# A minibinder against a Halobacteriovorax transcobalamin-like domain

The target was the transcobalamin-like C-terminal domain-containing protein of an unclassified Halobacteriovorax.

Target sequence, possibly a single domain of the protein: MYKFALLALISTFNLAATFEFVGPCERAALFETQMQLDNGATVGSATIKLLNTYQIPHKGTQRGMNSIFDTPTGIDAMEVLSDTQMNAHGWCYSVNGLSPEVYPNEVELKDNDHVMWWFGYAHYDSGKWITQCEPTWKRAPAQFCN

Starting minibinder, 72 residues: MSESEIERRTLQIQAAAGAYLLFGGVSPPQANRLLRIAEEAAEGLESGELTEEQFQRLSRELEEVEREIFEE

Every structure and binding effect described here was predicted by computation, not measured.

## The end of helix 1 and the adjoining loop

With Phe23Met/Glu63Arg present, the binder's predicted hold on the target loosened greatly. In the starting design, Phe23 of helix 1 lay against the target's Ala88, His89, Gly90 and Cys92, while Glu63 of helix 3 had no lasting partner. The mutant could not be placed reliably on the target. Loss of the aromatic ring was a plausible cause, but this mutant could not separate the two substitutions.

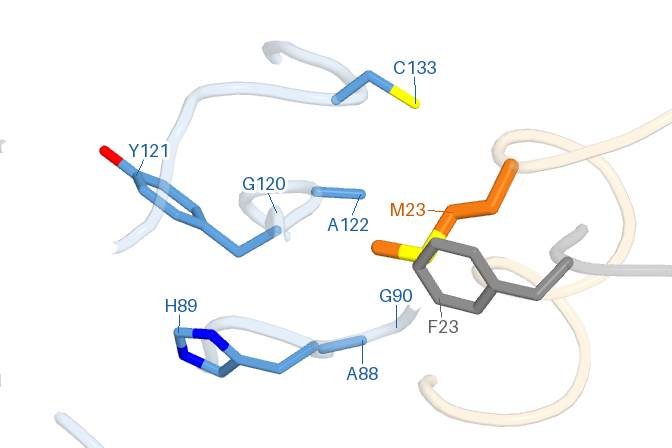
Phe23Met among target residues including Ala88, His89 and Gly90, with the old side chain gray, the new one orange and the target's residues blue. Throughout, dashed lines are the polar contacts of just the one model drawn; the text follows the consensus of the predictions, so the two can differ.

Gln12Ala/Gly25Ser was predicted to render the binder less potent than the starting design. Ala12 met the target's Met86, as glutamine had. In the binder's loop, Gly25 had only skimmed the surface, whereas serine hydrogen-bonded to target Thr61 and rested against Arg63 and Gly64 nearby. Binder Arg8 also gained a salt bridge to target Asp83. These added contacts did not explain the decline.

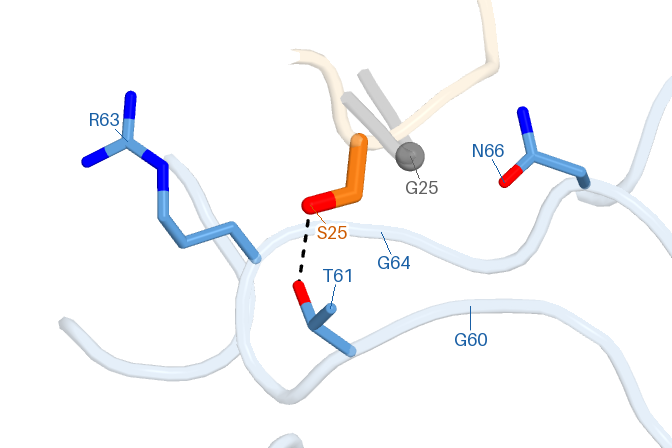
Gly25Ser beside the target's Gly60, Thr61, Arg63, Gly64 and Asn66.

In the calculations, Pro28Asn appeared to be about neutral. The proline, in helix 2, had grazed the target's Arg63, and asparagine found no consistent partner. The position probably contributed little to recognition, and the starting sequence was retained.

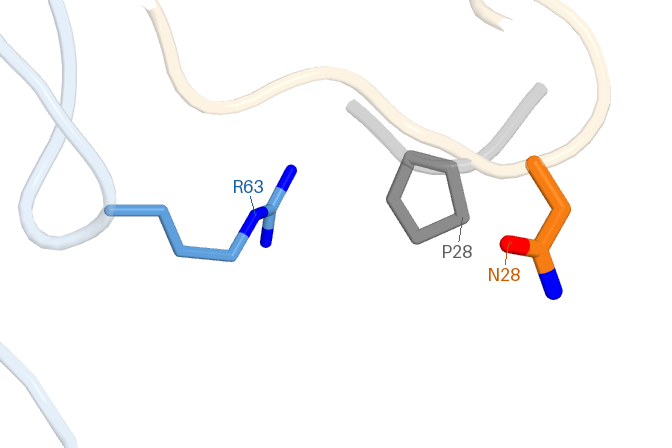
Pro28Asn near the target's Arg63.

With Phe23Leu, the binder was expected to bind far less avidly. The ring's contacts along the target strand from Ala88 to Cys92 gave way to a complex with no dependable geometry. Since this substitution stood alone, it showed that hydrophobicity was not sufficient at position 23. A flat ring can lie close against the backbone exposed at a glycine such as the target's Gly90, a fit that branched leucine presumably could not reproduce.

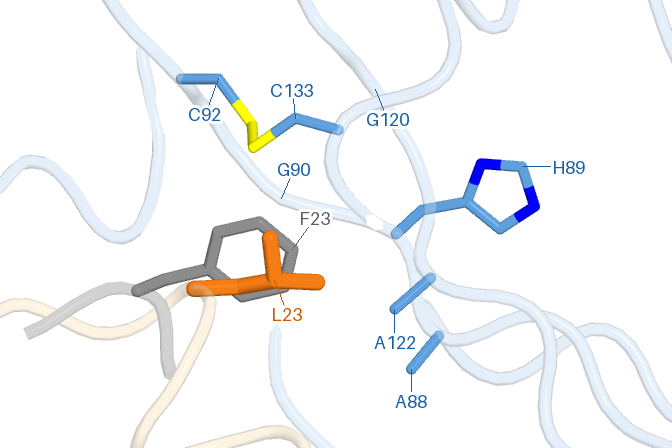
Phe23Leu among target residues including Ala88, His89, Gly90 and Cys92.

When Gln14Val/Phe23Ser was introduced, the modelled grip weakened sharply. Valine could not supply the side-chain hydrogen bond that Gln14 had made to target Tyr124, and small, polar serine offered little of the surface of Phe23. No trustworthy binding arrangement emerged. The result agreed with a need for the ring, although either substitution could have contributed.

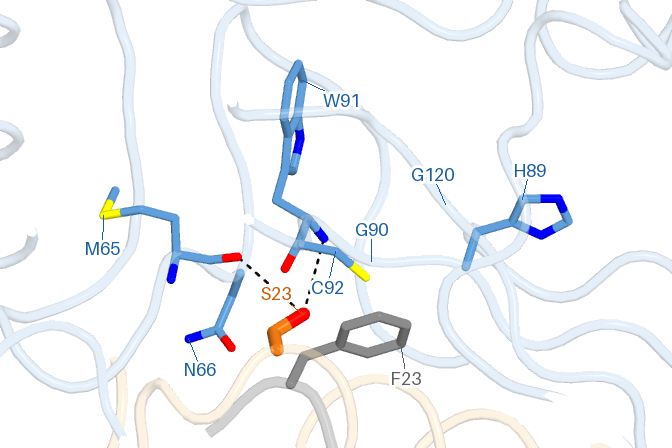
Phe23Ser among target residues including His89, Gly90, Trp91 and Cys92.

## The middle of helix 1

Gly18Tyr made the binder a less potent partner in the predictions than the starting design. Glycine had lain at the very edge of contact with target Trp129. Tyrosine settled against that residue, and binder Ala16 gained contact with target Gly74. Pairing aromatic side chains is often favorable, so the contacts offered no clear reason for the loss.

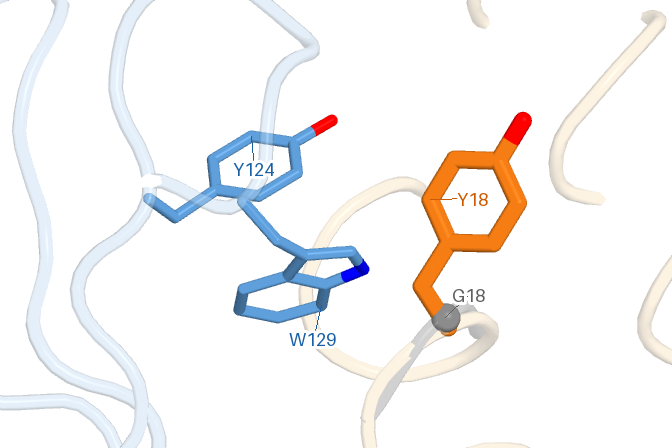
Gly18Tyr beside the target's Tyr124 and Trp129.

As modelled, Leu11Val/Ala19Phe appeared to compromise binding severely. Leu11 had covered the target's Thr84, Met86 and Tyr124, while Ala19 had lightly brushed its Ala88 and Trp129. The mutant had no well-defined position on the target. Valine may have been too short, or phenylalanine too bulky for the space beneath the helix. The starting sequence remained the best design so far.

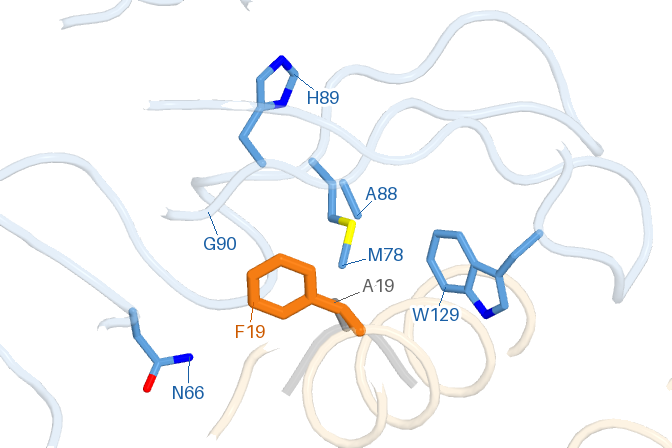
Ala19Phe among target residues including Met78, Ala88 and Trp129.

## Helix 3 and the flank of the site

With Glu7Arg/Phe70Leu in place, the computed hold tightened. Neither glutamate nor arginine at binder position 7 engaged the target steadily. On helix 3, Phe70 had leaned on the target's Lys59, Asn66 and Thr73; leucine stayed against Lys59 and Thr73, and its backbone formed a hydrogen bond to Lys59. The smaller side chain may have let the helix end sit more comfortably, or the altered charge may have helped at a distance. Both substitutions were carried forward.

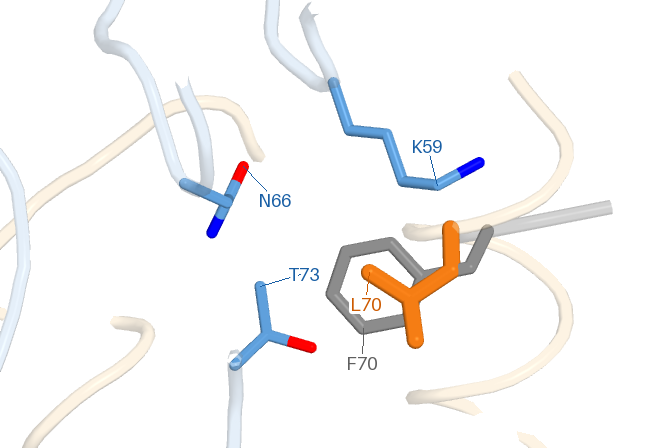
Phe70Leu beside the target's Lys59, Asn66 and Thr73.

Glu63Arg, added to that design, was predicted to render the binder far more potent. Where glutamate had lacked a stable partner, the binder's new arginine formed a salt bridge with target Asp76, probably turning an unfavorable pairing of charges into an attractive one. The contacts of helix 1 shifted too: binder Gln12 and Ala16 reached target Met78, while binder Tyr20 lost its hydrogen bond to the backbone of target Gly74. This mutant became the best design so far, and it suggested that Phe23Met had caused the first mutant's decline.

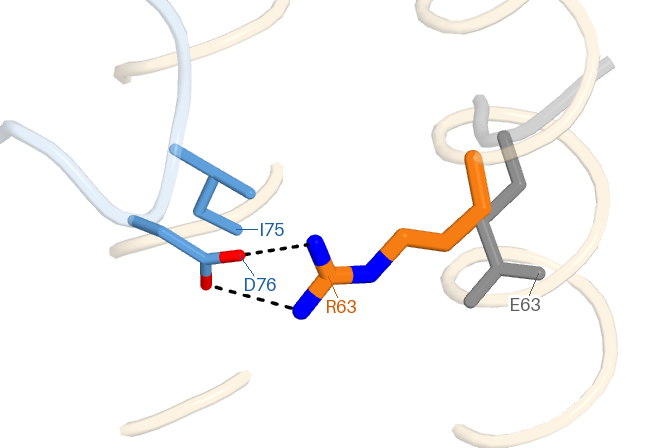
The binder's Glu63Arg beside the target's Ile75 and Asp76.

## Helix 1 and the loop against the target's strands

Gln14Phe/Ala19Val appeared to reduce predicted binding greatly. Phe14 traded the hydrogen bond to target Tyr124 for nonpolar contact with both Tyr124 and Trp129, and Val19 pressed on target Ala88, which alanine had scarcely reached. Farther up the helix, binder Arg8 left target Asp83, and binder Leu11 left target Thr84 and Ser126. Added bulk at either position may have displaced the helix.

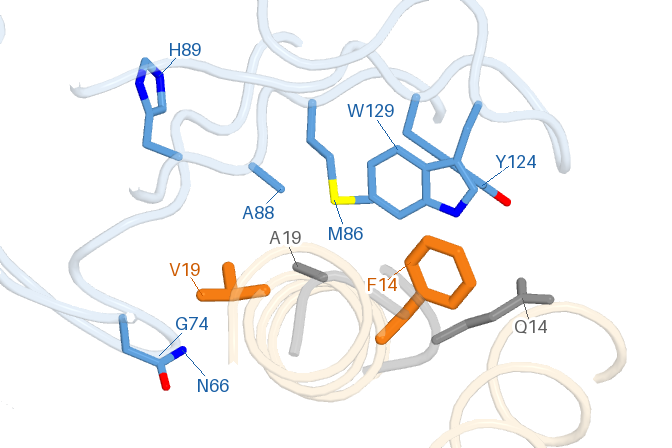
Gln14Phe/Ala19Val among target residues including Ala88, Tyr124 and Trp129.

With Gly25Ser alone, the binder was expected to bind less avidly than the best design so far. Serine preserved the backbone hydrogen bond that Gly25 now made to target Asn66 and again bonded to target Thr61, but binder Gln12 and Ala16 lost touch with target Met78. Both mutants carrying this serine had now fared worse. The loop may have needed a backbone conformation more accessible to glycine, at a cost that the extra hydrogen bond did not repay.

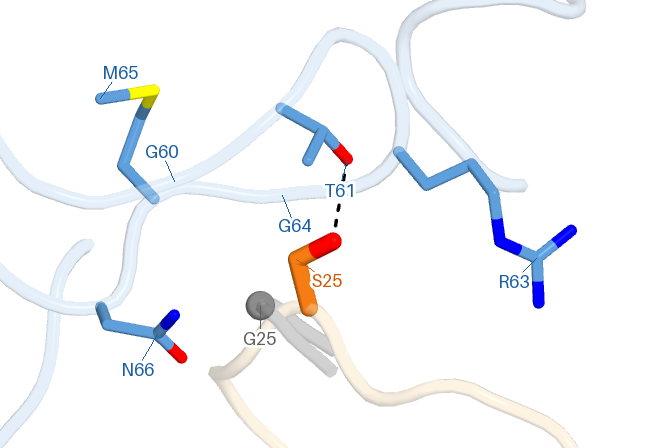
Gly25Ser among target residues including Thr61, Gly64 and Asn66.

In the presence of Leu22Lys/Phe23Leu, the predicted hold slackened greatly. Leu22 had rested on target Gln132; lysine hydrogen-bonded to it and lay along target Trp129. At binder position 23, leucine kept contact with the target's Gly90 but surrendered His89 and Cys92. Arg8 and Leu11 of the binder also lost contacts. Given its earlier effect alone, Phe23Leu could have accounted for the decline, leaving the worth of the lysine unknown.

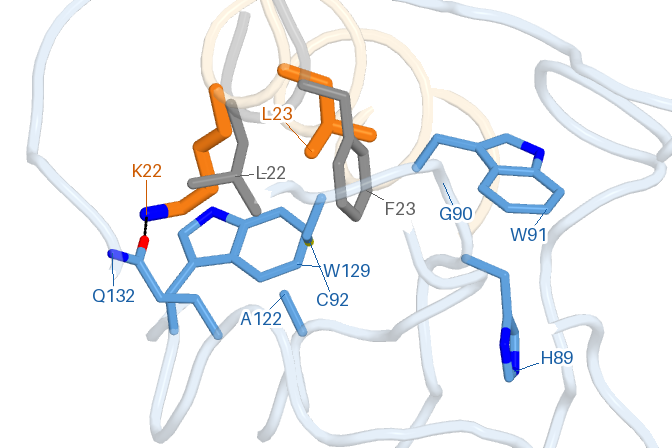
Leu22Lys/Phe23Leu among target residues including Gly90, Cys92, Trp129 and Gln132.

Ala16Val/Phe23Leu left the binder far less potent, by computation, than the best design so far. Val16 retained alanine's contacts with the target's Ile75 and Met78 and added Gly74. Leu23, however, made only glancing contact with the strand that phenylalanine had covered. Whatever valine contributed, it apparently could not compensate for the missing ring.

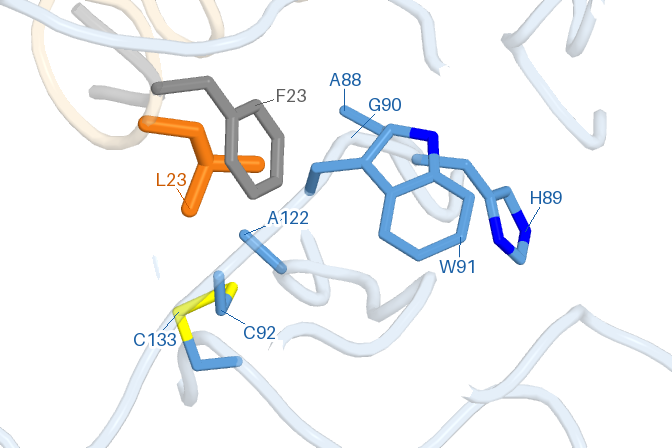
Phe23Leu among target residues including His89, Gly90, Trp91 and Cys92.

According to the predictions, Ala15Leu/Ile69Met seemed to impair binding badly. Binder position 69 remained marginal to target Asn66 with either side chain. Ala15 had sat against the target's Met86 and Tyr124, and leucine extended this patch to Met78 and Trp129. Once more, binder Arg8 and Leu11 drew away from the target loops bearing Asp83, Thr84 and Ser126. Leucine may have acted as a wedge under the helix, though it was not tested alone.

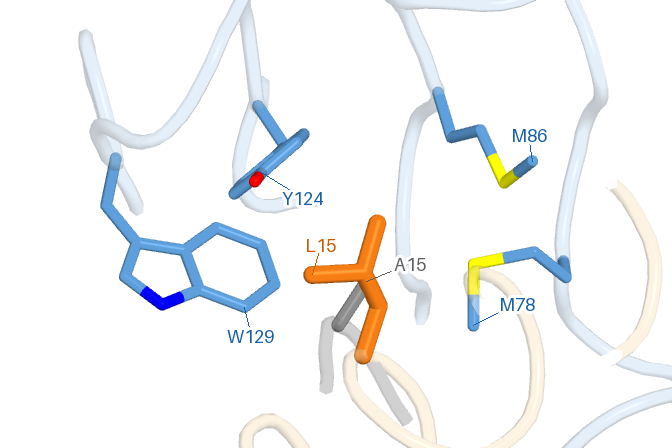
Ala15Leu beside the target's Met78, Met86, Tyr124 and Trp129.

## The rim and center of the interface

With Val26Phe/Leu70Glu, the modelled binder bound much less avidly. Val26 had been on the fringe of the target's Thr61 and Arg63, and Phe26 made a backbone hydrogen bond to that arginine. Glu70 formed a salt bridge with target Lys59 in place of leucine's backbone hydrogen bond. Meanwhile binder Arg8, Leu11 and Gln12 lost contact with target Asp83, Ser126 and Met78, respectively. The local contacts did not account for so large a loss, and neither substitution could be singled out.

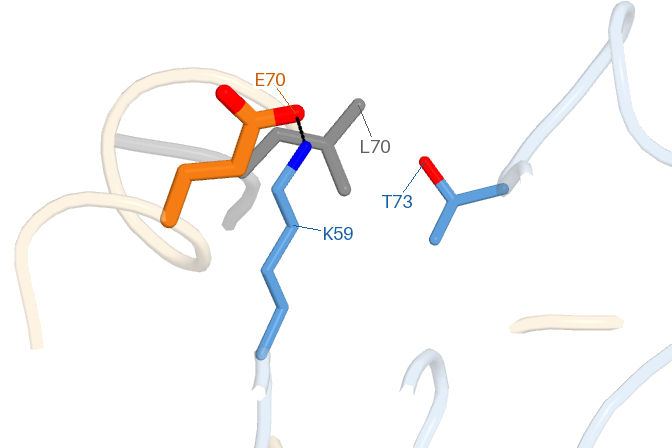
Leu70Glu beside the target's Lys59 and Thr73.

Once Ala19Pro was present, the computed hold became far looser. Proline met the target's Gly74, Met78 and Ala88, whereas alanine had only approached Ala88 and Trp129, but binder Arg8 and Leu11 again lost contacts. Proline lacks the amide hydrogen needed for regular helical hydrogen bonding, so it may have bent helix 1. Crowding was also possible, as the mutants carrying phenylalanine or valine here had fared similarly.

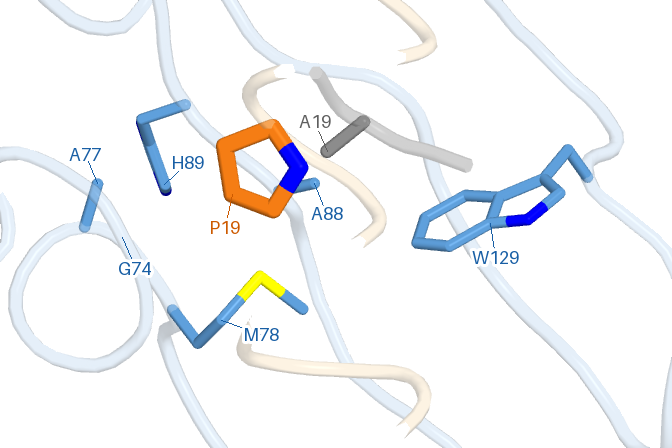
Ala19Pro among target residues including Gly74, Met78, Ala88 and Trp129.

Ser4Arg/Gly18Tyr was predicted to render the binder more potent than the best design so far. Ser4 had made no persistent contact, whereas arginine formed a salt bridge with target Asp83. Tyr18 lay against both Tyr124 and Trp129 of the target, where glycine had hardly reached the latter. Binder Gln12 gained a hydrogen bond to the backbone of target Ile75, although binder Ala15 and Ala16 parted from target Met86 and Met78, respectively. Because Gly18Tyr alone had been unfavorable in the starting design, the gain may have come from Arg4, from a better tyrosine fit in the altered binder, or from both. Both substitutions were kept.

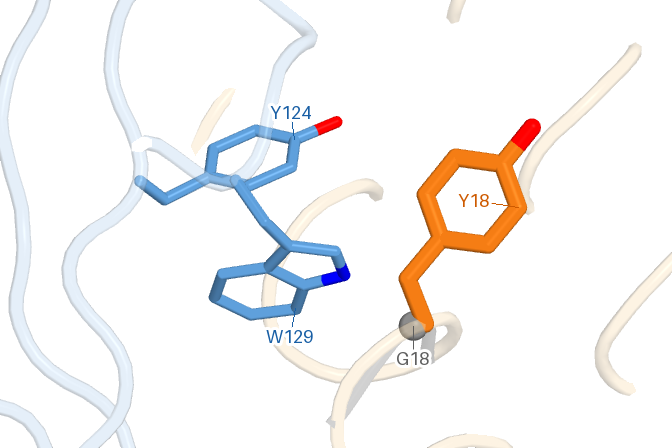
Gly18Tyr with the target's Tyr124 and Trp129.

## The interface as a whole

The best design overall was Ser4Arg/Glu7Arg/Gly18Tyr/Glu63Arg/Phe70Leu. It was predicted to bind far better than the starting design, and its interface was modelled with confidence.

Its sequence: MSEREIRRRTLQIQAAAYAYLLFGGVSPPQANRLLRIAEEAAEGLESGELTEEQFQRLSRELREVEREILEE

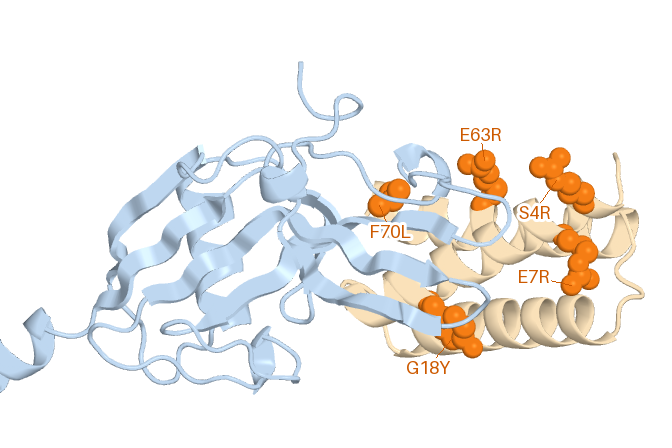
The whole final complex, with the target pale blue, the binder pale orange and the side chains that differ from the start as orange spheres.

The predictions favored a binder that laid a closely fitting helix across the target's strands. Its clearest requirement was phenylalanine at position 23, over the target's His89, Gly90 and Cys92. Along the same helix, the favored design used nonpolar Leu11 against target Met86 and Tyr124, and glutamines at 12 and 14 to hydrogen-bond with the target's Ile75 backbone and Tyr124. Small alanines were favored at binder positions 15 and 19, although the evidence at 15 came from a double mutant, and glycine was preferred to serine at 25. Tyrosine at 18 suited the target's Tyr124 and Trp129 only in the company of other substitutions.

Around this core, the predictions favored positive side chains opposite the target's aspartates: binder Arg63 facing Asp76, the one gain traced to a single substitution, and, less certainly, binder Arg4 facing Asp83. Leucine at binder position 70, beside target Lys59 and Thr73, likewise came from a favorable pair. The changes to avoid were replacing the ring at 23 with a nonaromatic side chain, putting proline at 19 and, probably, adding bulk at 15 or 19. New local contacts were a poor guide to predicted binding when they came with the loss of contacts at the binder's Arg8 and Leu11.